Designing a minibinder for a Smg homolog

The binder covers a mostly helical surface of the Protein Smg homolog from Pseudomonadota, where aromatic and aliphatic side chains lie among acidic ones. It has 63 residues and makes contact through two helices. All structures and binding effects described here are computed, and none has been measured.

Target sequence: MKQHMMDVLVYVFENYMTEQYNLKKSGHRQLIINGLQQIGFHPGLIEEALLWLQQVSRTSDDLIQQSASGLRYYSQKEQQILGYEGIEFIDYLMAQHILDNHSRELLIDGLLYLKADNIEVDDLQWLALIILFSQPDQEQAFVDLERLLFDPTEIREH

Starting binder: NKEILRSIWRYLRGQLRKAYREFLRLTAKSSPKDYSKYRVEFFAVMLKLFRKFFKARRELRNQ

Computed backbone of the complex, before any changes:
Amino acid sequence: MKQHMMDVLVYVFENYMTEQYNLKKSGHRQLIINGLQQIGFHPGLIEEALLWLQQVSRTSDDLIQQSASGLRYYSQKEQQILGYEGIEFIDYLMAQHILDNHSRELLIDGLLYLKADNIEVDDLQWLALIILFSQPDQEQAFVDLERLLFDPTEIREH
Amino acid sequence: NKEILRSIWRYLRGQLRKAYREFLRLTAKSSPKDYSKYRVEFFAVMLKLFRKFFKARRELRNQ
């Protein structure tokens, strides 16, 4: 059956993580790679999954700077993946101070690695929660997003 | 199919909320080492729930 990088990521977290996202240890990384190959995951898929995890776990030291005007210019590829609705959601979270430049870029990069053909707002909601939680300095932003998404008085369906 | 996916999303969102509340309860009085353990466990739950949602959407789109 067709393998997906999320299957690799879940397997890694269930079987190999004694510390959160410590792929910087070369011995630890190789042990994980070898175990995943023995289970039968394709080497290319393993590489994609570990690179994705590394990308969404980057600290501000790896930050890509954006324009000081507060506007973000989306490339043609980014517009195709996000769509108008995805860009509106990201801009909304920026206006609410839930995303900052660093976490926004992590979110966009994470989506590009997923290579999803049709990204909807629900996918962005999940990934934003994951990315904010992965960043130790973003605890308040995670709490704010969790409240925004789960508060029955503000997010109630009509 | 959108109706089914919305129900799945709601259910999984509820599961995430429960897991986060449990994480908060466990970490309220934990040591720094135990806190790190609980963060990894909760993050794994987040990934599992996201995988479930992503797979359900992919399956519904293929039908």

Mutations are always in the binder. Each design is compared with the reference, the best design so far, which at first is the starting binder.

1. Problem: What do F42W and R51F do in helix 2? Solution: They are predicted to destabilize the complex greatly, and no reliable binding mode emerges. Binder Phe42 lay against target Phe133 and Phe142, where tryptophan may be too bulky. Phenylalanine cannot reproduce binder Arg51's salt bridge to target Asp7.

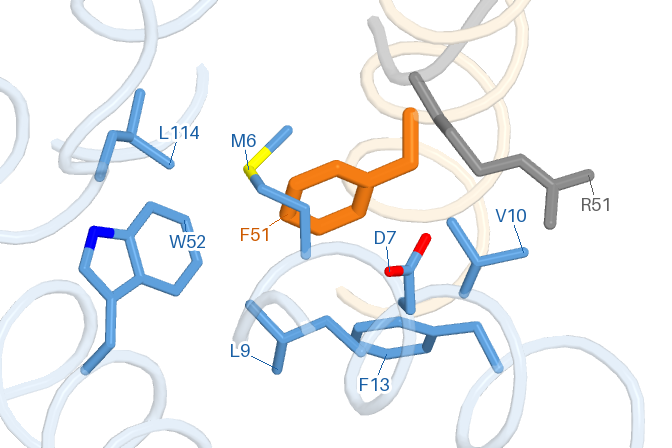
R51F near target Met6, Asp7 and Val10, with the old side chain gray, the new one orange and target residues blue. Throughout, dashed lines are the polar contacts of just the one model drawn; the description keeps to bonds found in a majority of the models.

2. Problem: How does R13L in helix 1 fare with R39V in helix 2? Solution: Strong destabilization is predicted, with the binder's placement uncertain. The arginines hydrogen-bonded to the target backbone, at Leu149 and Phe133 respectively. Hydrocarbon side chains cannot donate such bonds.

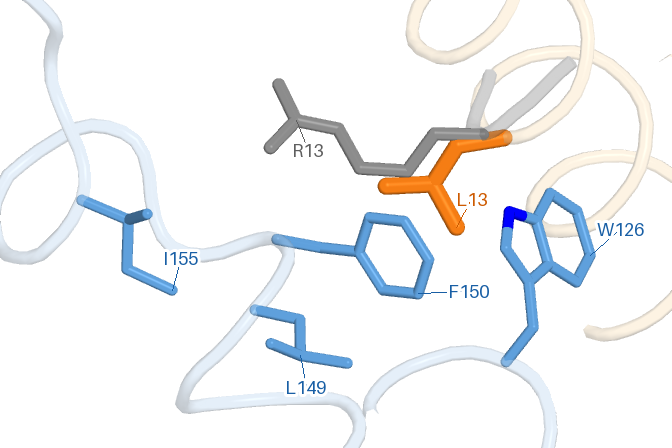
R13L, overlaid on the reference pose, near target Leu149 and Phe150.

3. Problem: What follows from R10Y and Y20F in helix 1? Solution: The complex is predicted to be far less stable, with no dependable arrangement. Binder Arg10 only grazed target Glu157, and Tyr20, which loses just a hydroxyl, rested on target Phe142 and Glu146. These contacts do not explain so large an effect.

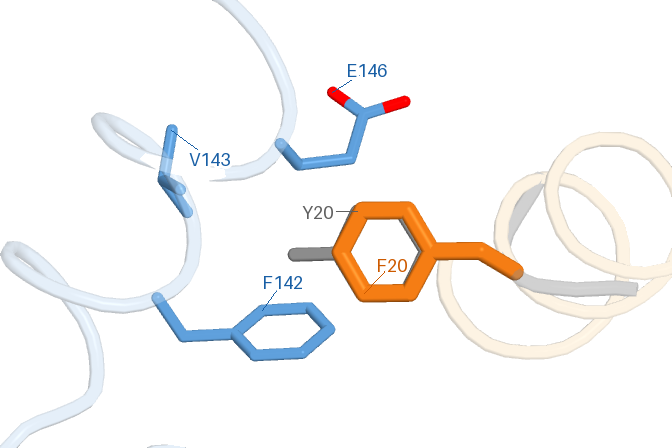
Y20F, overlaid on the reference pose, near target Phe142 and Glu146.

4. Problem: How do R39I and F43S affect helix 2's binding? Solution: They are predicted to destabilize the complex severely, leaving its geometry unresolved. Serine probably leaves a gap where binder Phe43 met target Phe13, Ile130, Phe133 and Ser134. Isoleucine also cannot make Arg39's hydrogen bond to the target backbone.

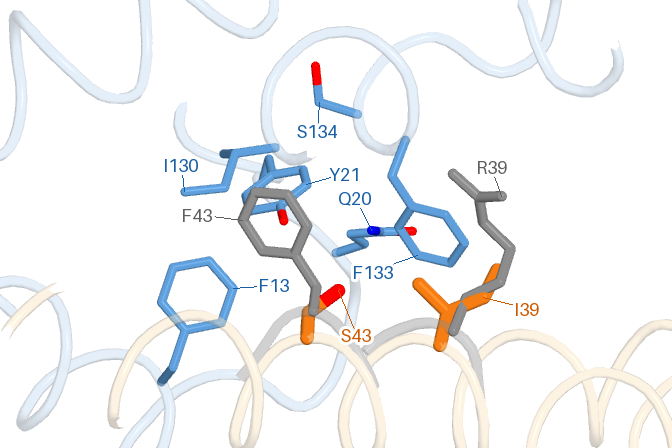
F43S and R39I, overlaid on the reference pose, near target Phe13, Ile130 and Phe133.

5. Problem: What happens with R10H and A44D, one in each helix? Solution: Predicted stability falls sharply, and the binder cannot be placed reliably. Its Arg10 was peripheral, but Ala44 sat against target Phe13. A charge beside that ring is plausibly costly, although this pair does not isolate it.

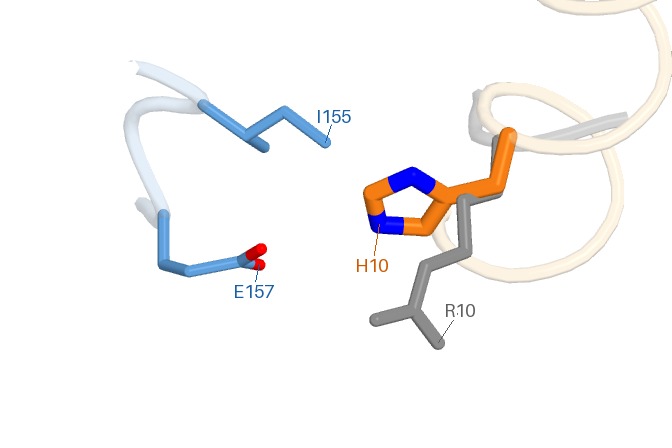
R10H near target Ile155 and Glu157.

6. Problem: What do M46V and L49F bring to helix 2? Solution: A large predicted destabilization results, without a credible binding mode. Valine may be too short to replace binder Met46 among target Leu129, Ile130, Phe133 and Phe142. Phenylalanine may crowd target Trp126, which binder Leu49 touched.

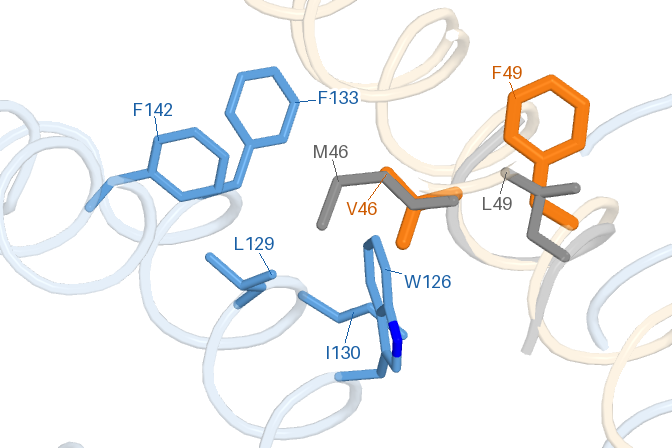
M46V and L49F near target Trp126, Ile130 and Phe133.

7. Problem: How do M46W and F50Y fare in helix 2? Solution: They are predicted to stabilize the complex, and this design becomes the reference. Binder Trp46 gives up methionine's contacts with target Leu129, Phe133 and Phe142, keeps Ile130, and reaches Trp52, Trp126 and Leu127, hydrogen-bonding to Trp126's backbone. Binder Tyr50 keeps target Met6, Leu114 and Trp126, loses Leu127 and Ile130, and hydrogen-bonds to Asp123. Both rings combine packing with a polar anchor, a likely source of their joint gain.

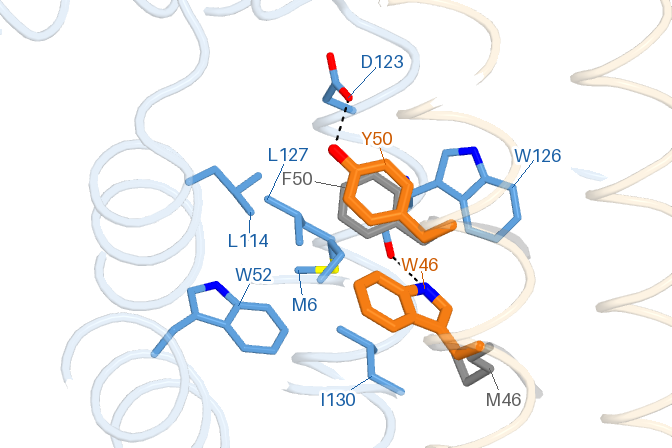
F50Y and M46W near target Trp52, Asp123 and Trp126.

8. Problem: What results from the adjacent helix 2 mutations L47M and K48F? Solution: The complex is predicted to be greatly destabilized, its structure uncertain. Binder Leu47 fitted against target Leu9 and Phe13, which flexible methionine might do less well. Phenylalanine cannot retain binder Lys48's salt bridge to target Glu14.

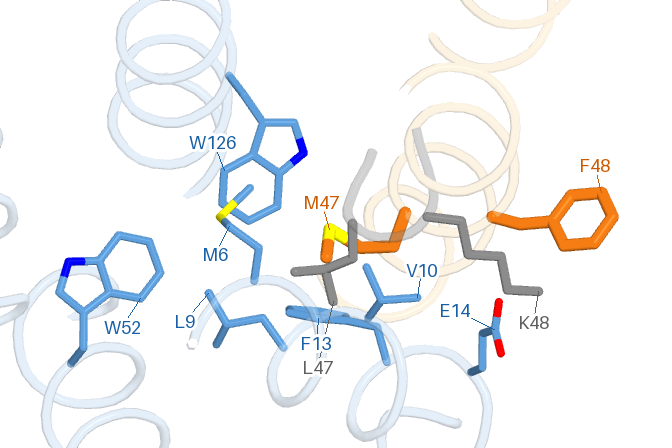
L47M and K48F near target Leu9, Phe13 and Glu14.

9. Problem: What do F53Y and F54L do farther along helix 2? Solution: Stabilization is predicted, so both are carried into a new reference. Binder Tyr53 still lies against target Asp122 and Trp126 and adds a hydrogen bond to Asp122. Binder Leu54 only skims target His4, Met6 and Asp123, whereas phenylalanine rested on His4 and Ala116. The new bond may outweigh this reduced packing and the loss of binder Arg39's bonds to the target backbone, but neither mutation is tested alone.

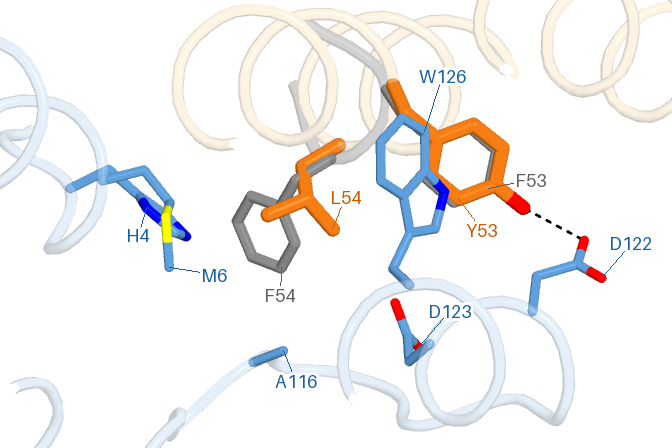
F53Y and F54L near target His4, Asp122 and Trp126.

10. Problem: How does R13K in helix 1 combine with L49P in helix 2? Solution: The pair is predicted to destabilize the complex heavily, and no trustworthy arrangement appears. Lysine keeps the charge but may miss binder Arg13's bond to the backbone of target Leu149. Proline probably distorts the helix where binder Leu49 met target Trp126.

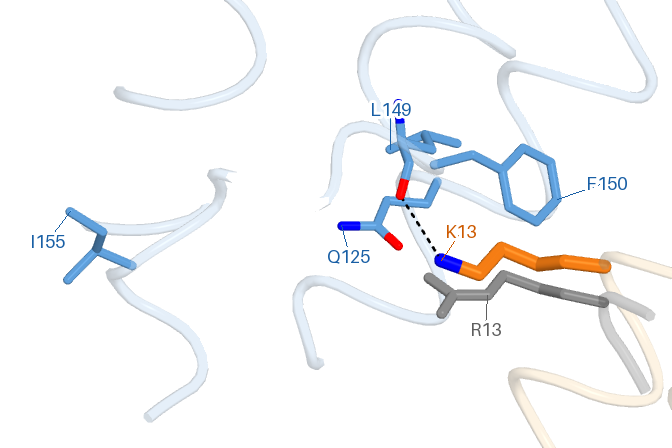
R13K near target Leu149 and Phe150.

11. Problem: What follows from R13M and S36L, one in each helix? Solution: Predicted stability drops steeply, and the binder shifts. Its Met13 still touches target Phe150 but loses arginine's bond to Leu149, perhaps loosening helix 1. Binder Arg17 also loses a salt bridge to target Glu146. Position 36 makes no lasting contact before or after.

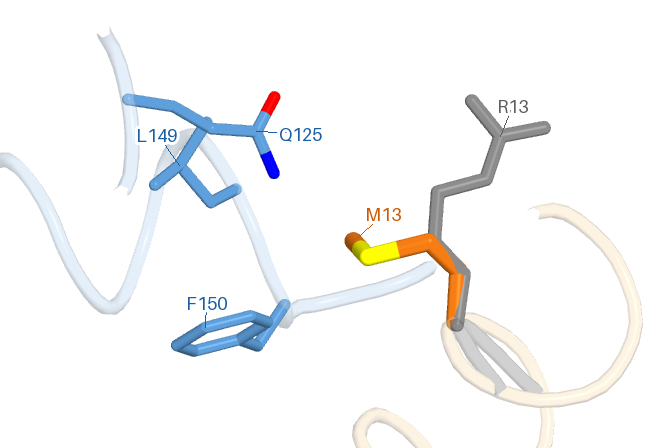
R13M near target Leu149 and Phe150, with the old binder overlaid on the new pose.

12. Problem: How does Y20H in helix 1 fare with F43W in helix 2? Solution: They are predicted to destabilize the complex. Binder His20 loses target Val143 but hydrogen-bonds to Glu139. Binder Trp43 keeps phenylalanine's partners, adds target Val56 and Phe133, and hydrogen-bonds to Ser134. Losses elsewhere may offset these additions: binder Trp46 leaves target Trp52, and binder Arg17's salt bridge disappears.

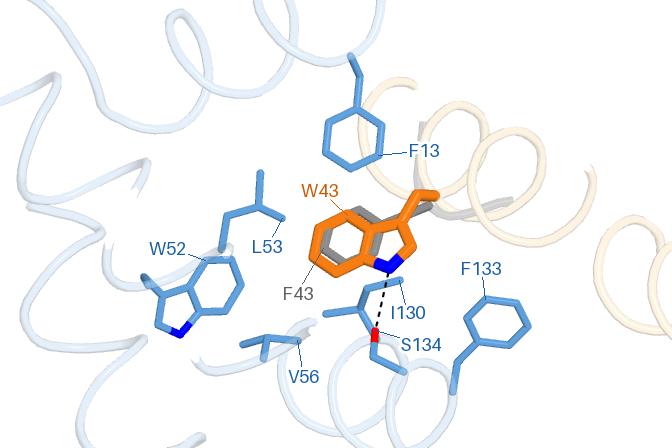
F43W near target Trp52, Val56, Phe133 and Ser134.

13. Problem: What do W46M and R51I do in helix 2? Solution: A large destabilization is predicted. Binder Met46 returns to its original contacts, giving up target Trp52, Leu127 and the bond to Trp126. Binder Ile51 touches only target Met6, losing Val10 and the Asp7 salt bridge. Both polar losses could contribute.

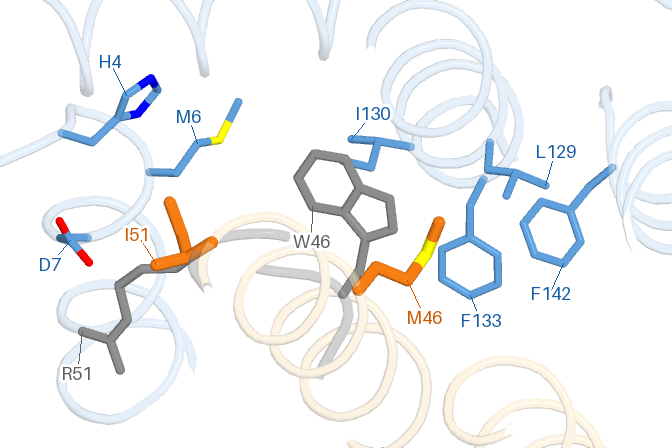
W46M and R51I near target Met6, Asp7, Ile130 and Phe133.

14. Problem: What is the effect of Y50H with R61L, near the binder's C-terminus? Solution: The complex is predicted to be far less stable, with no well-defined binding mode. Histidine may be too short to reach target Asp123 while covering Met6, Leu114 and Trp126 as Tyr50 did. Leucine cannot keep binder Arg61's salt bridge to target Glu120.

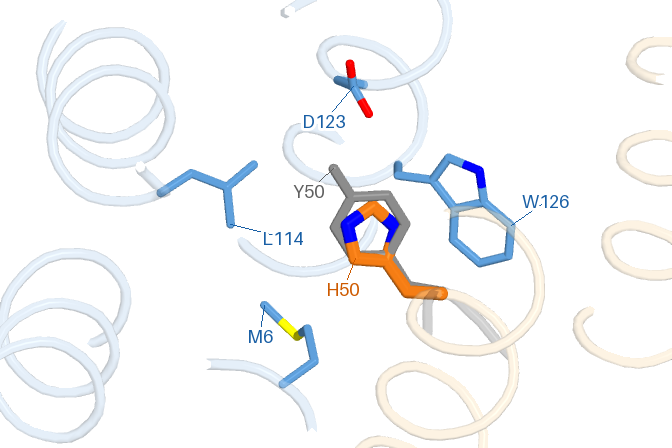
Y50H, overlaid on the reference pose, near target Leu114, Asp123 and Trp126.

15. Problem: How does W46M fare alongside R61N? Solution: The pair is predicted to destabilize the complex. Binder Met46 again lacks the bond to target Trp126, and Asn61 has no steady partner in place of target Glu120. The drop is smaller than in design 13, which shares W46M, suggesting that R51I costs more than R61N.

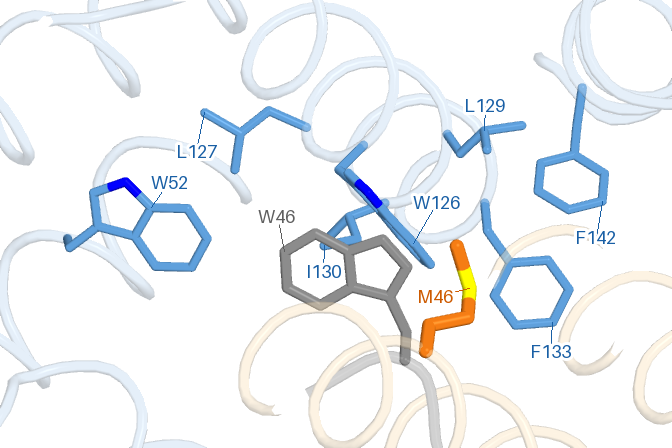
W46M near target Trp52, Trp126 and Phe133.

16. Problem: What happens with R6D in helix 1 and Y50N in helix 2? Solution: Severe destabilization is predicted, and the binder's position is uncertain. Its Arg6 had no stable contact, though aspartate adds negative charge to a binder facing acidic residues. Asparagine lacks the ring that Tyr50 laid against target Met6, Leu114 and Trp126.

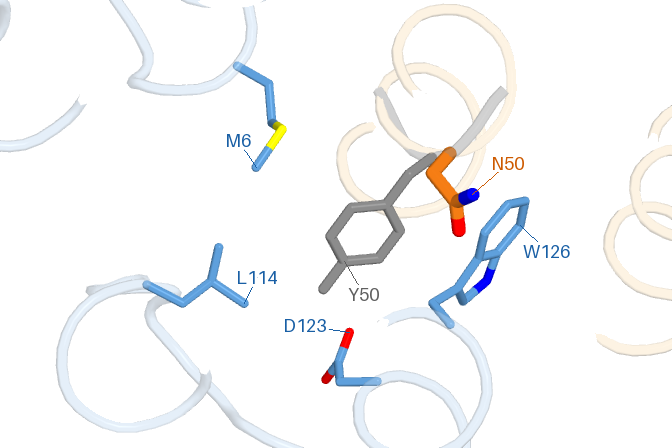
Y50N, overlaid on the reference pose, near target Met6, Leu114 and Trp126.

17. Problem: What do R39H and L47K do in helix 2? Solution: They are predicted to destabilize the complex greatly, and the binder moves. Its His39 still touches target Phe133. Its Lys47 abandons leucine's partners, target Leu9 and Phe13, for Val10 and a salt bridge to Glu14. That bridge apparently cannot repay the lost hydrophobic fit.

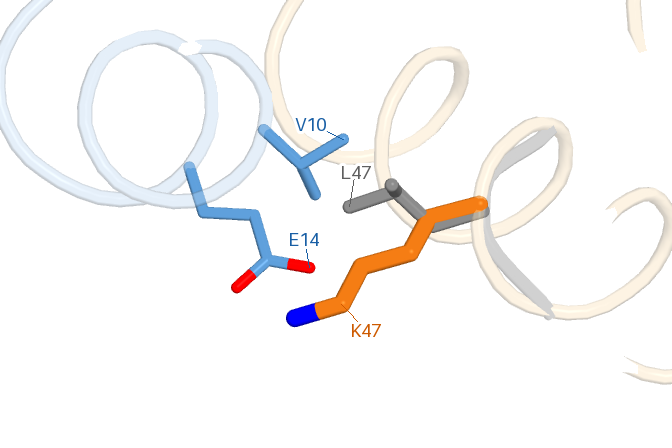
L47K near target Val10 and Glu14, with the old binder overlaid on the new pose.

18. Problem: What follows from Y50N and Y53A in helix 2? Solution: Predicted stability plunges, and no convincing arrangement is found. Both binder rings that met target Trp126 are removed, along with the hydroxyls bonded to target Asp123 and Asp122. Small side chains probably leave this surface poorly covered.

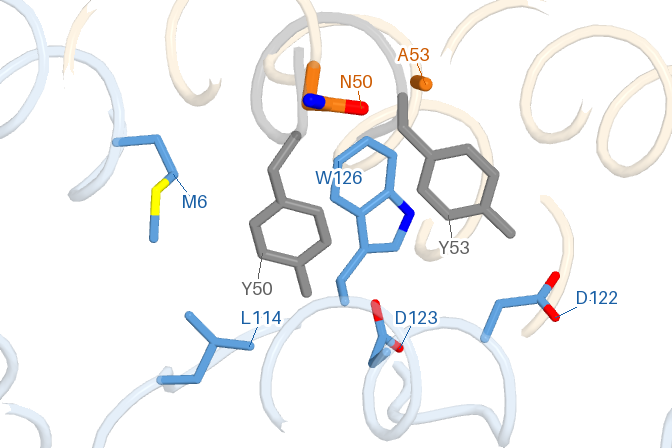
Y50N and Y53A, overlaid on the reference pose, near target Asp122, Asp123 and Trp126.

The best overall is design 9, carrying M46W, F50Y, F53Y and F54L. Its complex is confidently modelled and predicted to be far more stable than the starting one.

Final binder: NKEILRSIWRYLRGQLRKAYREFLRLTAKSSPKDYSKYRVEFFAVWLKLYRKYLKARRELRNQ

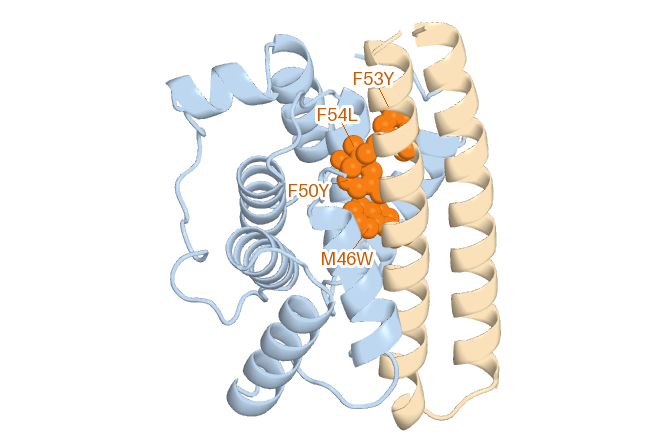
The final complex, with the target pale blue, the binder pale orange and side chains that differ from the start as orange spheres.

Because mutations came in pairs, preferences at single positions are inferences. The predictions favor large aromatic side chains that also donate hydrogen bonds around target Trp126: binder Trp46 to its backbone, Tyr50 to target Asp123 and Tyr53 to target Asp122. They favor hydrophobic binder residues Phe42, Phe43, Ala44 and Leu47 over the patch formed by target Leu9, Phe13, Ile130 and Phe133, with binder Tyr20 against target Phe142.

Around this core, the predictions favor keeping binder Arg13 for the backbone of target Leu149, and binder Lys48, Arg51 and Arg61 for target Glu14, Asp7 and Glu120, respectively. They argue against shrinking the central rings, placing charge against target Phe13, putting proline within helix 2, or trading salt bridges for hydrophobic bulk.